Biochemist: Which surface of the target does this binder cover? The target is a DUF3291 domain-containing protein from the Terrabacteria group, and the design is a 91-residue minibinder.

Target: MAAEPSDGVSAQQERREAGATVVATRLQLRGWRKLRRFFQVNRAVERQLRADPRLVSYRLRADFIRLQFSTMLIWTADAPIDGFVWTGNHLGAVNAFDEIAVRERSAFVRWQTANPDDVTWSECRDRLAVKEQSS

Starting binder: MEKLTRKLKRKGKAERISNHIDGGVRTVKITFKDEKGRKVIVEARPNGKTKEAAARFLATIFGDEDPEEVAELFLELFDELEEEAEEASSQ

Predicted starting complex, target first:
């Protein structure tokens, strides 16, 4: 019997095993002239992130050598992430995307994990690379 | 580093500031809790040409009331880390 859950006790284990939803992103900035605009957009998105009670934790990496900006967001397993993405300040960021970023070198990915504390930048990078090539 | 840690600790936000080498590039890592107690980790990869931009970025996250002061503290940290790296490489 594989790890396939069933009714009753298995439903409780599925909730614990699902644990969290991870959203990872990598944004390649078009150039140094876009930094001020990027800071404005990023600050606004961060305010929206901090206001959302379903966000469990988050990690940011800013590479000013490559102008690559990465995020690792840990959400509750059932968070309605599309609602967050398409509203408020994050919607403003979506609308500004082509102005600021290189679409072909930027990506996002989301997945479920039972062990959100074990998520690493290496895992995020690998999943983002697979998604980028599949797109 | 002690000045920046003490400053952010008085705001009730700073937990730890450290650095490490990742992919041959020094990465500064700041761990703190936000206003809801959530763990946040912010990493920046500056070099001599980019340290001011990195400091300004970090100040947008950590410098609520006085981002210019916080940016200056991050610049001091980056200068200290560059000095440490130069000493290690000039052995």
């Amino acid at each position: 019997m594989a790890a396939e859950p069933s009714d009753g006790v298995s439903a409780q284990q599925e909730r614990r095993e699902a644990g969290a939803t991870v959203v990872a992103t990598r944004l390649q900035l078009r150039g140094w002239r876009k930094l001020r605009r990027f800071f404005q957009v990023n600050r606004a998105v961060e305010r929206q992130l901090r206001a959302d009670p379903r966000l469990v934790s988050y990690r940011l990496r800013a590479d000013f050598i490559r102008l690559q900006f990465s995020t690792m967001l840990i959400w509750t397993a059932d968070a309605p992430i599309d609602g967050f993405v398409w509203t408020g300040n994050h919607l403003g960021a979506v609308n500004a995307f082509d102005e600021i970023a290189v679409r072909e070198r930027s990506a996002f990915v989301r997945w479920q994990t039972a062990n959100p504390d074990d998520v690493t930048w290496s895992e995020c990078r690998d999943r983002l690379a697979v998604k980028e090539q599949s797109s | 580093m002690e000045k920046l840690t003490r400053k952010l600790k008085r705001k009730g936000k700073a937990e730890r500031i450290s650095n490490h080498i990742d992919g041959g590039v020094r990465t500064v890592k700041i761990t703190f809790k936000d206003e809801k107690g959530r763990k946040v980790i912010v990493e920046a990869r500056p070099n001599g040409k980019t340290k001011e931009a990195a400091a300004r970025f970090l100040a947008t996250i950590f410098g609520d009331e006085d981002p210019e002061e916080v940016a200056e503290l991050f610049l001091e940290l980056f200068d200290e880390l560059e000095e440490e790296a130069e000493e290690a490489s000039s052995q």

Structural biologist: It covers an exposed strand, the loop after it and a neighbouring helix. Every structure and outcome here is computed, and none comes from experiment. The binder's third strand pairs with the target's backbone from Y58 to F64, while its second helix rests on the target's F39 and F64. Target arginines, including R43, R50 and R61, border the site.

Biochemist: Call the best design so far the template. What do V40W, T60Q and F74A do to the starting one?

Structural biologist: They are predicted to boost binding, and this variant becomes the template. On the third strand, valine meets only the target's Y58, whereas tryptophan also reaches E46 and R50. Q60, in the second helix, trades a backbone hydrogen bond to target R43 for packing against F39 and R43. Position 74 has no lasting target contact either way. Broader packing may explain the gain, but no mutation is isolated.

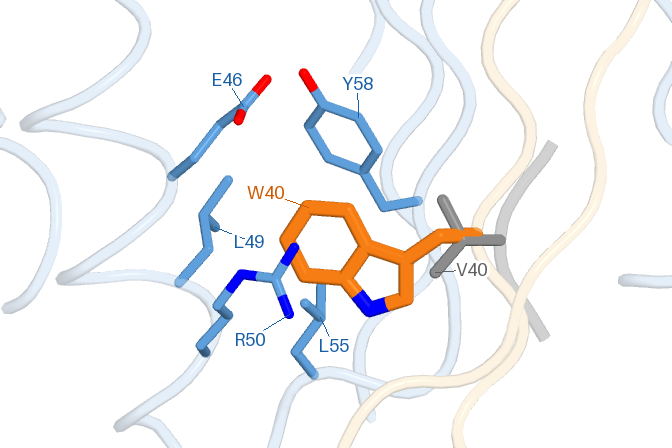
V40W, with the old side chain gray, the new one orange and target E46, L49, R50, L55 and Y58 blue. Dashes in these pictures mark polar contacts in a single prediction; the description keeps to bonds found in a majority of the models.

Biochemist: What about D22E with N47L?

Structural biologist: That variant is predicted to bind more weakly. Either acid on the first strand pairs with target R61, and either loop residue lies against target I65. Binder V25 loses its hold on I65, but the contacts give no clear explanation.

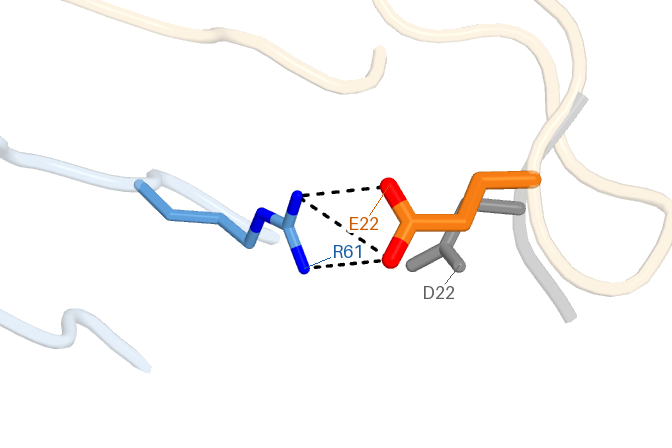
D22E beside target R61.

Biochemist: And R38K with V42G, both on the third strand?

Structural biologist: The pair is predicted to diminish binding. Arginine hydrogen-bonds to the target backbone at R50, D52 and L55, and lysine misses R50. Position 42 only grazes target L60 in either form, though a flexible glycine could loosen the strand.

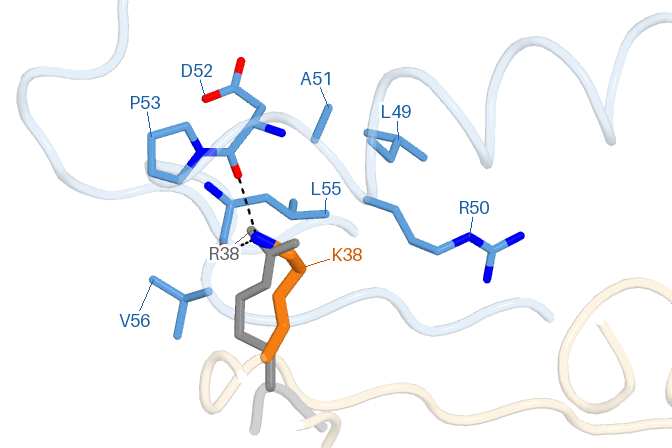
R38K with target residues including R50, D52 and L55.

Biochemist: How do V25D and P67E fare?

Structural biologist: This variant is predicted to bind more tightly, so both mutations join the template. In the third helix, proline has no stable partner, while glutamate forms a salt bridge with target R43. Position 25, on the second strand, stays against target I65, and binder T50 gains a hydrogen bond to the target's F64 backbone. Added negative charge plausibly suits this arginine-rich surface.

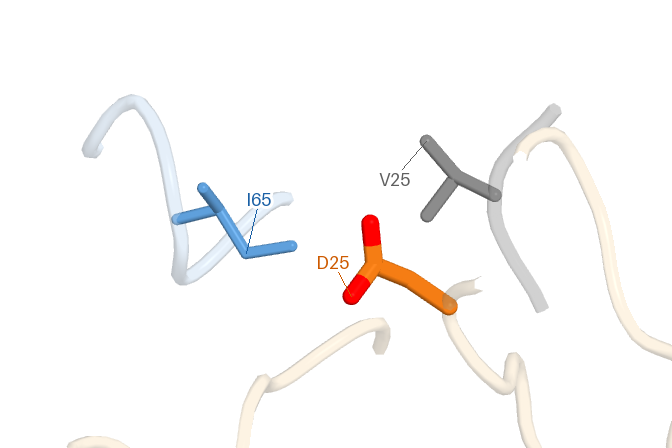
V25D beside target I65.

Biochemist: What happens with K39E and N47R?

Structural biologist: They are predicted to diminish binding sharply. Position 39 keeps its backbone bond to target Y58, and position 47 still meets target I65. Elsewhere, binder E35 loses its salt bridge to target R50, and binder T50 its bond to F64. New salt bridges also appear, so the size of the drop is hard to explain.

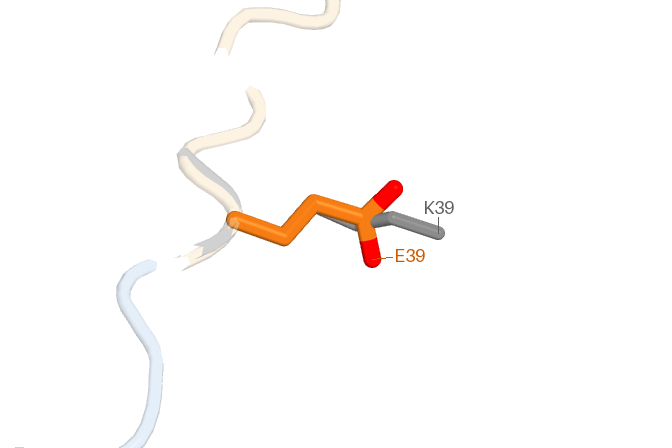
K39E, with no target residue near enough to be drawn.

Biochemist: Suppose the mutations are E43W, N47F and Q60N.

Structural biologist: Then the design is predicted to bind far more weakly. Tryptophan preserves the strand pairing and lies against target R59, R61 and W121, but gives up glutamate's salt bridge to R61. Binder F47 hardly reaches target I65, and N60 leaves target F39. The lost charge pair is one possible cause.

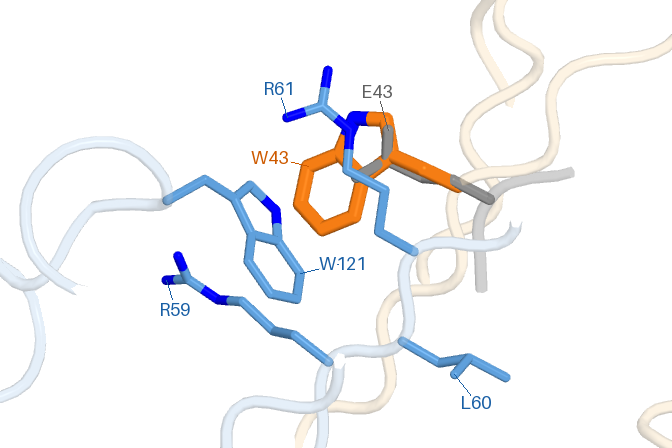
E43W among target R59, L60, R61 and W121.

Biochemist: What do A44S and A53R do?

Structural biologist: Predicted binding falls steeply. Position 44, on the third strand, has only glancing contact before and after. In the second helix, A53 sits on target F64, and arginine extends to L35 as well. The extra reach may come with crowding, or with an unwelcome charge among hydrophobic groups.

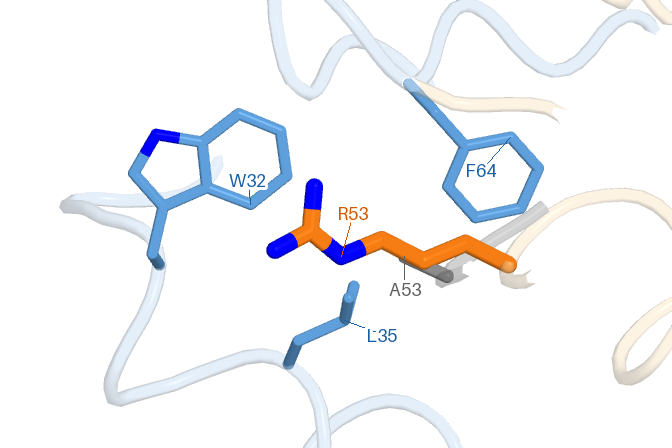
A53R near target W32, L35 and F64.

Biochemist: And R38Y, R45L and F57L together?

Structural biologist: They are predicted to diminish binding greatly. Tyrosine replaces R38's hydrogen bonds with one to the target's P53 backbone. At the strand's other end, L45 loses the salt bridge to target D63 and the backbone bond to F64. In the second helix, L57 falls short of target A62. Both ends of the paired strand seem less secure.

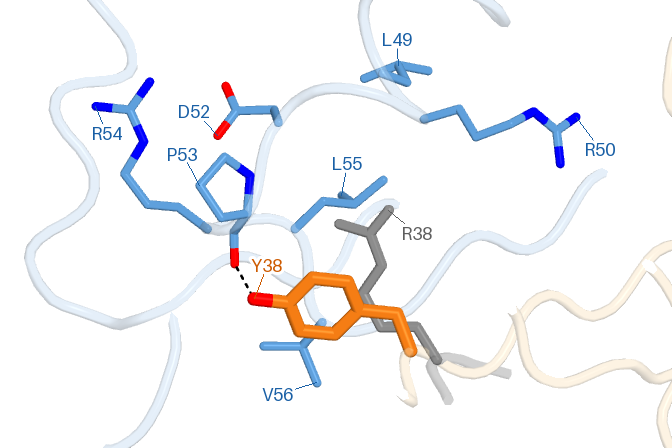
R38Y with target residues including R50, D52, P53 and L55.

Biochemist: How about R38L with F57V?

Structural biologist: It is predicted to bind much more weakly. The binder cannot be placed reliably, so its new contacts are unknown. Leucine's side chain cannot donate arginine's hydrogen bonds, and valine is probably too small to span target F39, L60, A62 and F64 as phenylalanine does.

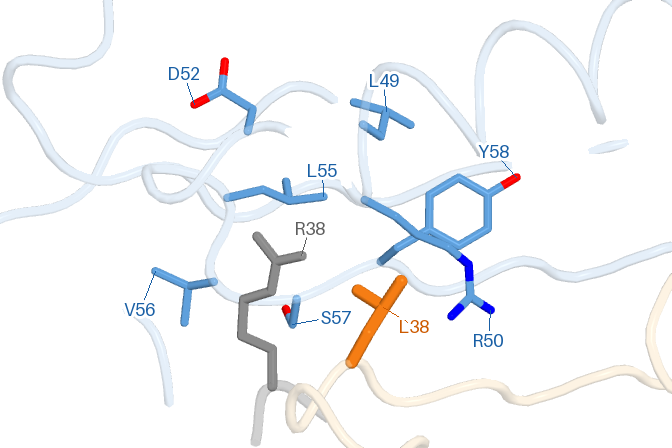
R38L with target residues including R50, D52 and L55.

Biochemist: What comes of I41Q, A53T and E67G?

Structural biologist: A large loss in predicted binding. Q41 retains isoleucine's strand pairing and its contact with target R59. Position 53 shifts from target F64 to F39, and G67 forfeits the salt bridge to target R43. Binder D25 and N47 both leave target I65, which suggests a looser grip on that loop.

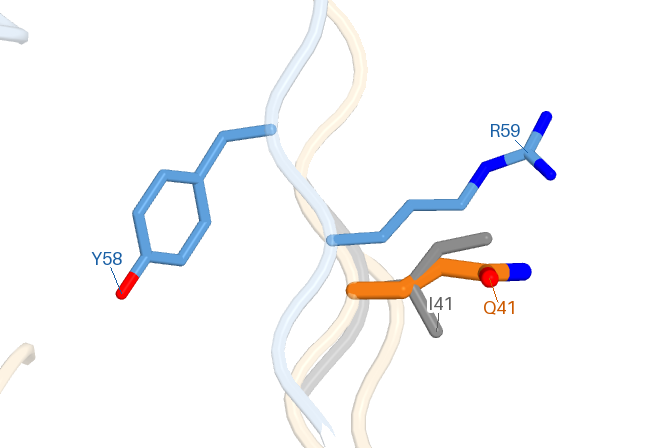
I41Q beside target Y58 and R59.

Biochemist: What about N47M and A54W?

Structural biologist: The variant is predicted to bind far more weakly. M47 loses target I65. In the second helix, tryptophan adds target A62 to alanine's contact with F64, but binder R45 loses its backbone bond to F64. I suspect the large ring pushes the target loop away.

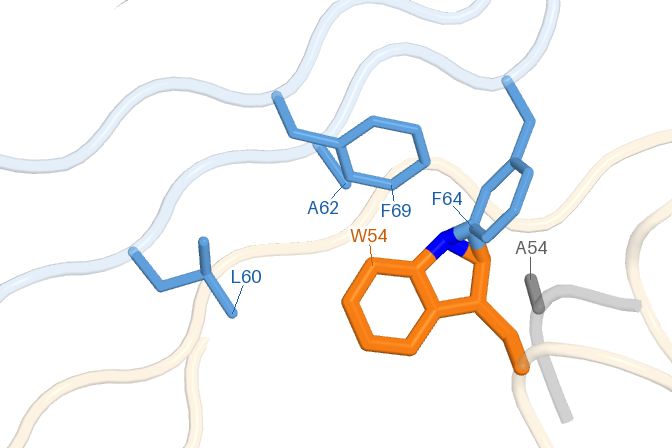
A54W among target L60, A62, F64 and F69.

Biochemist: And K36W with W40M?

Structural biologist: These are predicted to diminish binding. The loop lysine hydrogen-bonds to the target's R50 backbone, whereas tryptophan merely brushes R50 and A51. M40 keeps target Y58 but exchanges R50 for S57. Both mutations withdraw contact from R50, which may account for the decline.

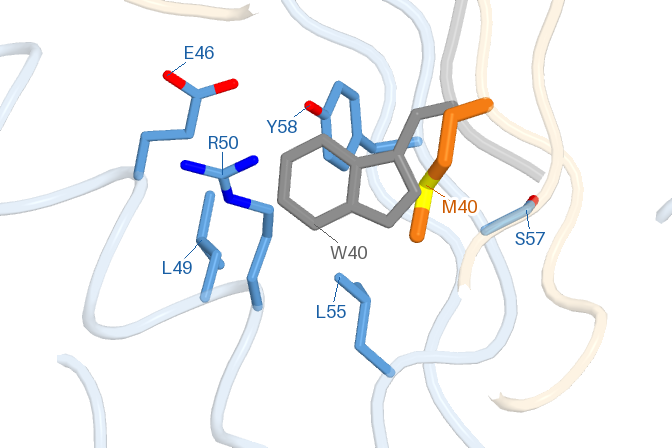
W40M with target residues including R50, S57 and Y58.

Biochemist: How does R45E with Q60L compare?

Structural biologist: It is predicted to bind much more weakly than the template. E45 only skims target A62, losing arginine's backbone bonds and its contacts with D63 and I65. L60 still meets target F39 and makes a backbone bond to R43. Repulsion between the new glutamate and target D63 probably contributes.

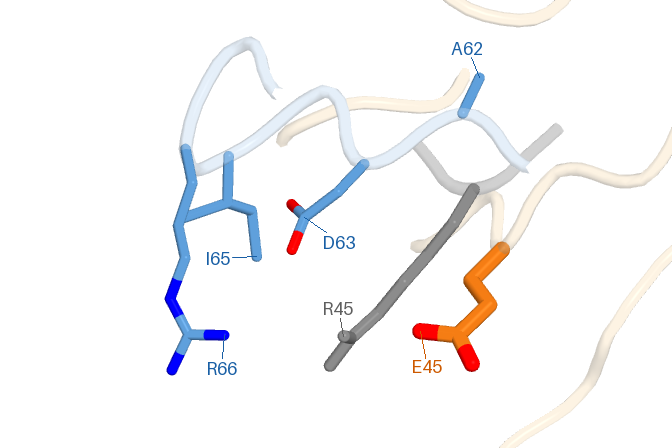
R45E near target A62, D63, I65 and R66.

Biochemist: What if W40V is combined with E67A?

Structural biologist: That is predicted to diminish binding. Valine keeps target Y58 without reaching R50, and alanine cannot pair with target R43. This supports a role for the tryptophan, the glutamate or both, without separating them.

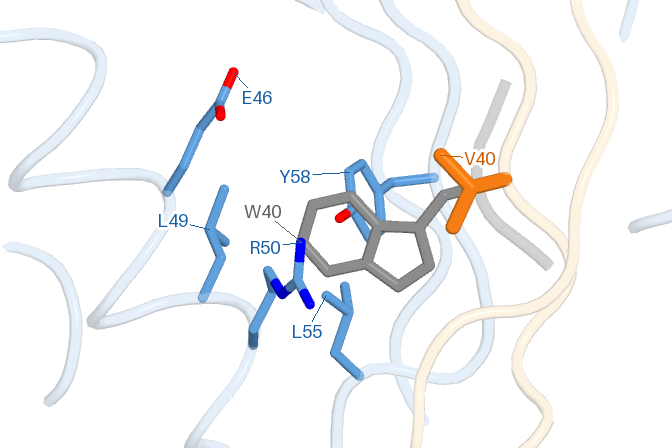
W40V near target E46, L49, R50, L55 and Y58.

Biochemist: And the loop mutations E35M and P46F?

Structural biologist: Predicted binding is about the same, and the template stays. Methionine drops the salt bridge to target R50, so that bridge appears dispensable here. Phenylalanine, like proline, makes only faint contact with target F64 and I65.

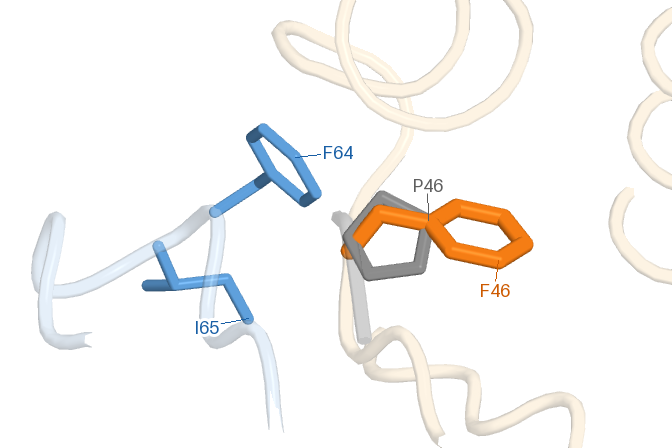
P46F beside target F64 and I65.

Biochemist: What about P46M with Q60S?

Structural biologist: They leave predicted binding essentially unchanged and are not carried forward. M46 remains at the fringe of target F64 and I65. Serine replaces glutamine's packing on target F39 and R43 with a backbone bond to R43, suggesting that this packing is not essential.

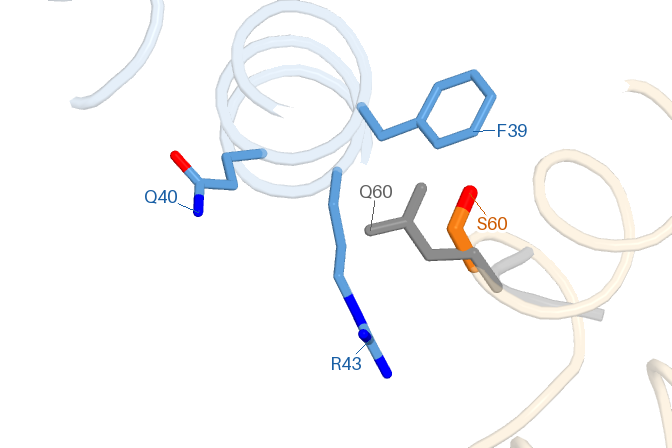
Q60S near target F39, Q40 and R43.

Biochemist: How do R38I and W40M behave together?

Structural biologist: This variant is predicted to bind more weakly. Isoleucine rests on target L55 but makes none of arginine's hydrogen bonds. Methionine keeps both target R50 and Y58 this time, though it offers less surface than tryptophan. Either difference could matter.

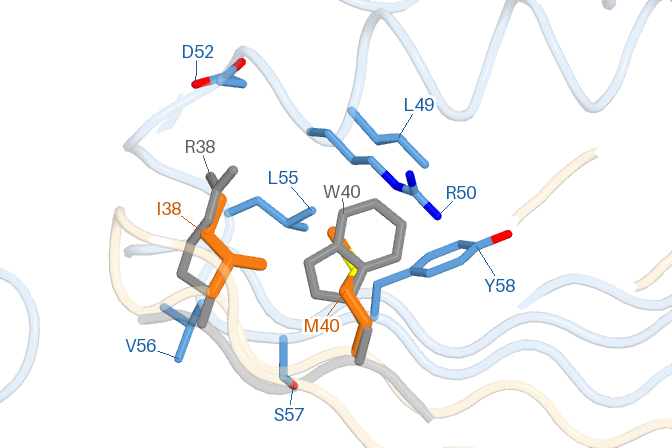
R38I and W40M with target residues including R50, L55 and Y58.

Biochemist: And R38L, R45K and Q60E?

Structural biologist: They are predicted to diminish binding substantially. L38 lies along target L55, V56 and S57 without hydrogen bonds. K45 still touches target D63 but loses that salt bridge and the backbone bond to F64. E60 gains a salt bridge to target R43, apparently too little to compensate.

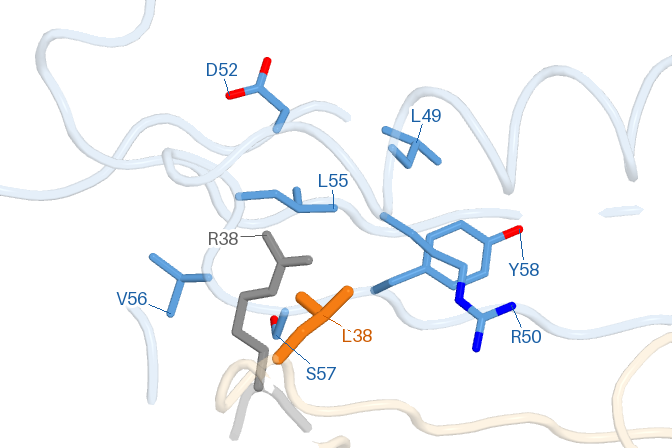
R38L with target residues including L55, V56 and S57.

Biochemist: Which design comes out best overall?

Structural biologist: The template carrying V25D, V40W, T60Q, P67E and F74A. It is predicted to bind far more tightly than the starting binder, and its interface is modelled with confidence.

Final binder: MEKLTRKLKRKGKAERISNHIDGGDRTVKITFKDEKGRKWIVEARPNGKTKEAAARFLAQIFGDEDEEEVAELALELFDELEEEAEEASSQ

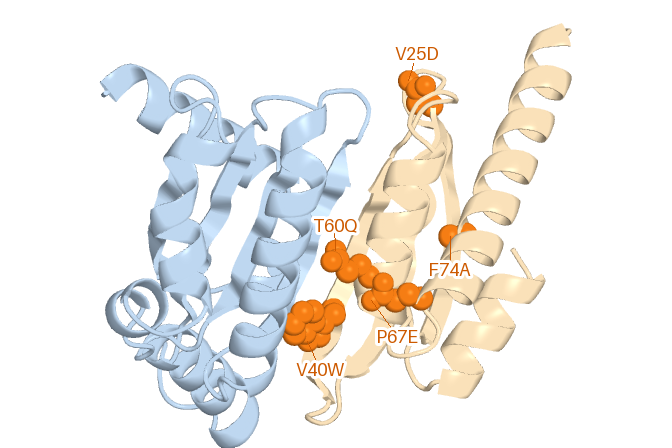
The whole final complex, with the target pale blue, the binder pale orange and side chains that differ from the start as orange spheres.

Biochemist: So what does this target want from a binder?

Structural biologist: The predictions favor a strand paired with the target's backbone from Y58 to F64, with an arginine at each end. Binder R38 bonds to the target backbone around R50 to L55, and binder R45 pairs with target D63. Between them, they favor a broad aromatic at position 40, over target R50 and Y58, and an acid at position 43, facing target R61.

On the binder's helices, they favor F57 in the hydrophobic patch, small residues at 53 and 54 against target F64, and an acid at 67 near target R43. Binder positions 35, 46 and 60 appear to tolerate some change.

The predictions disfavor replacing either arginine, even with lysine, shrinking 40 or 57, and enlarging 53 or 54. Acids are not welcome everywhere, least of all, it seems, opposite target D63. Every variant that replaces binder N47 also fares worse. Because the mutations always come in groups, each of these single-position preferences remains an inference.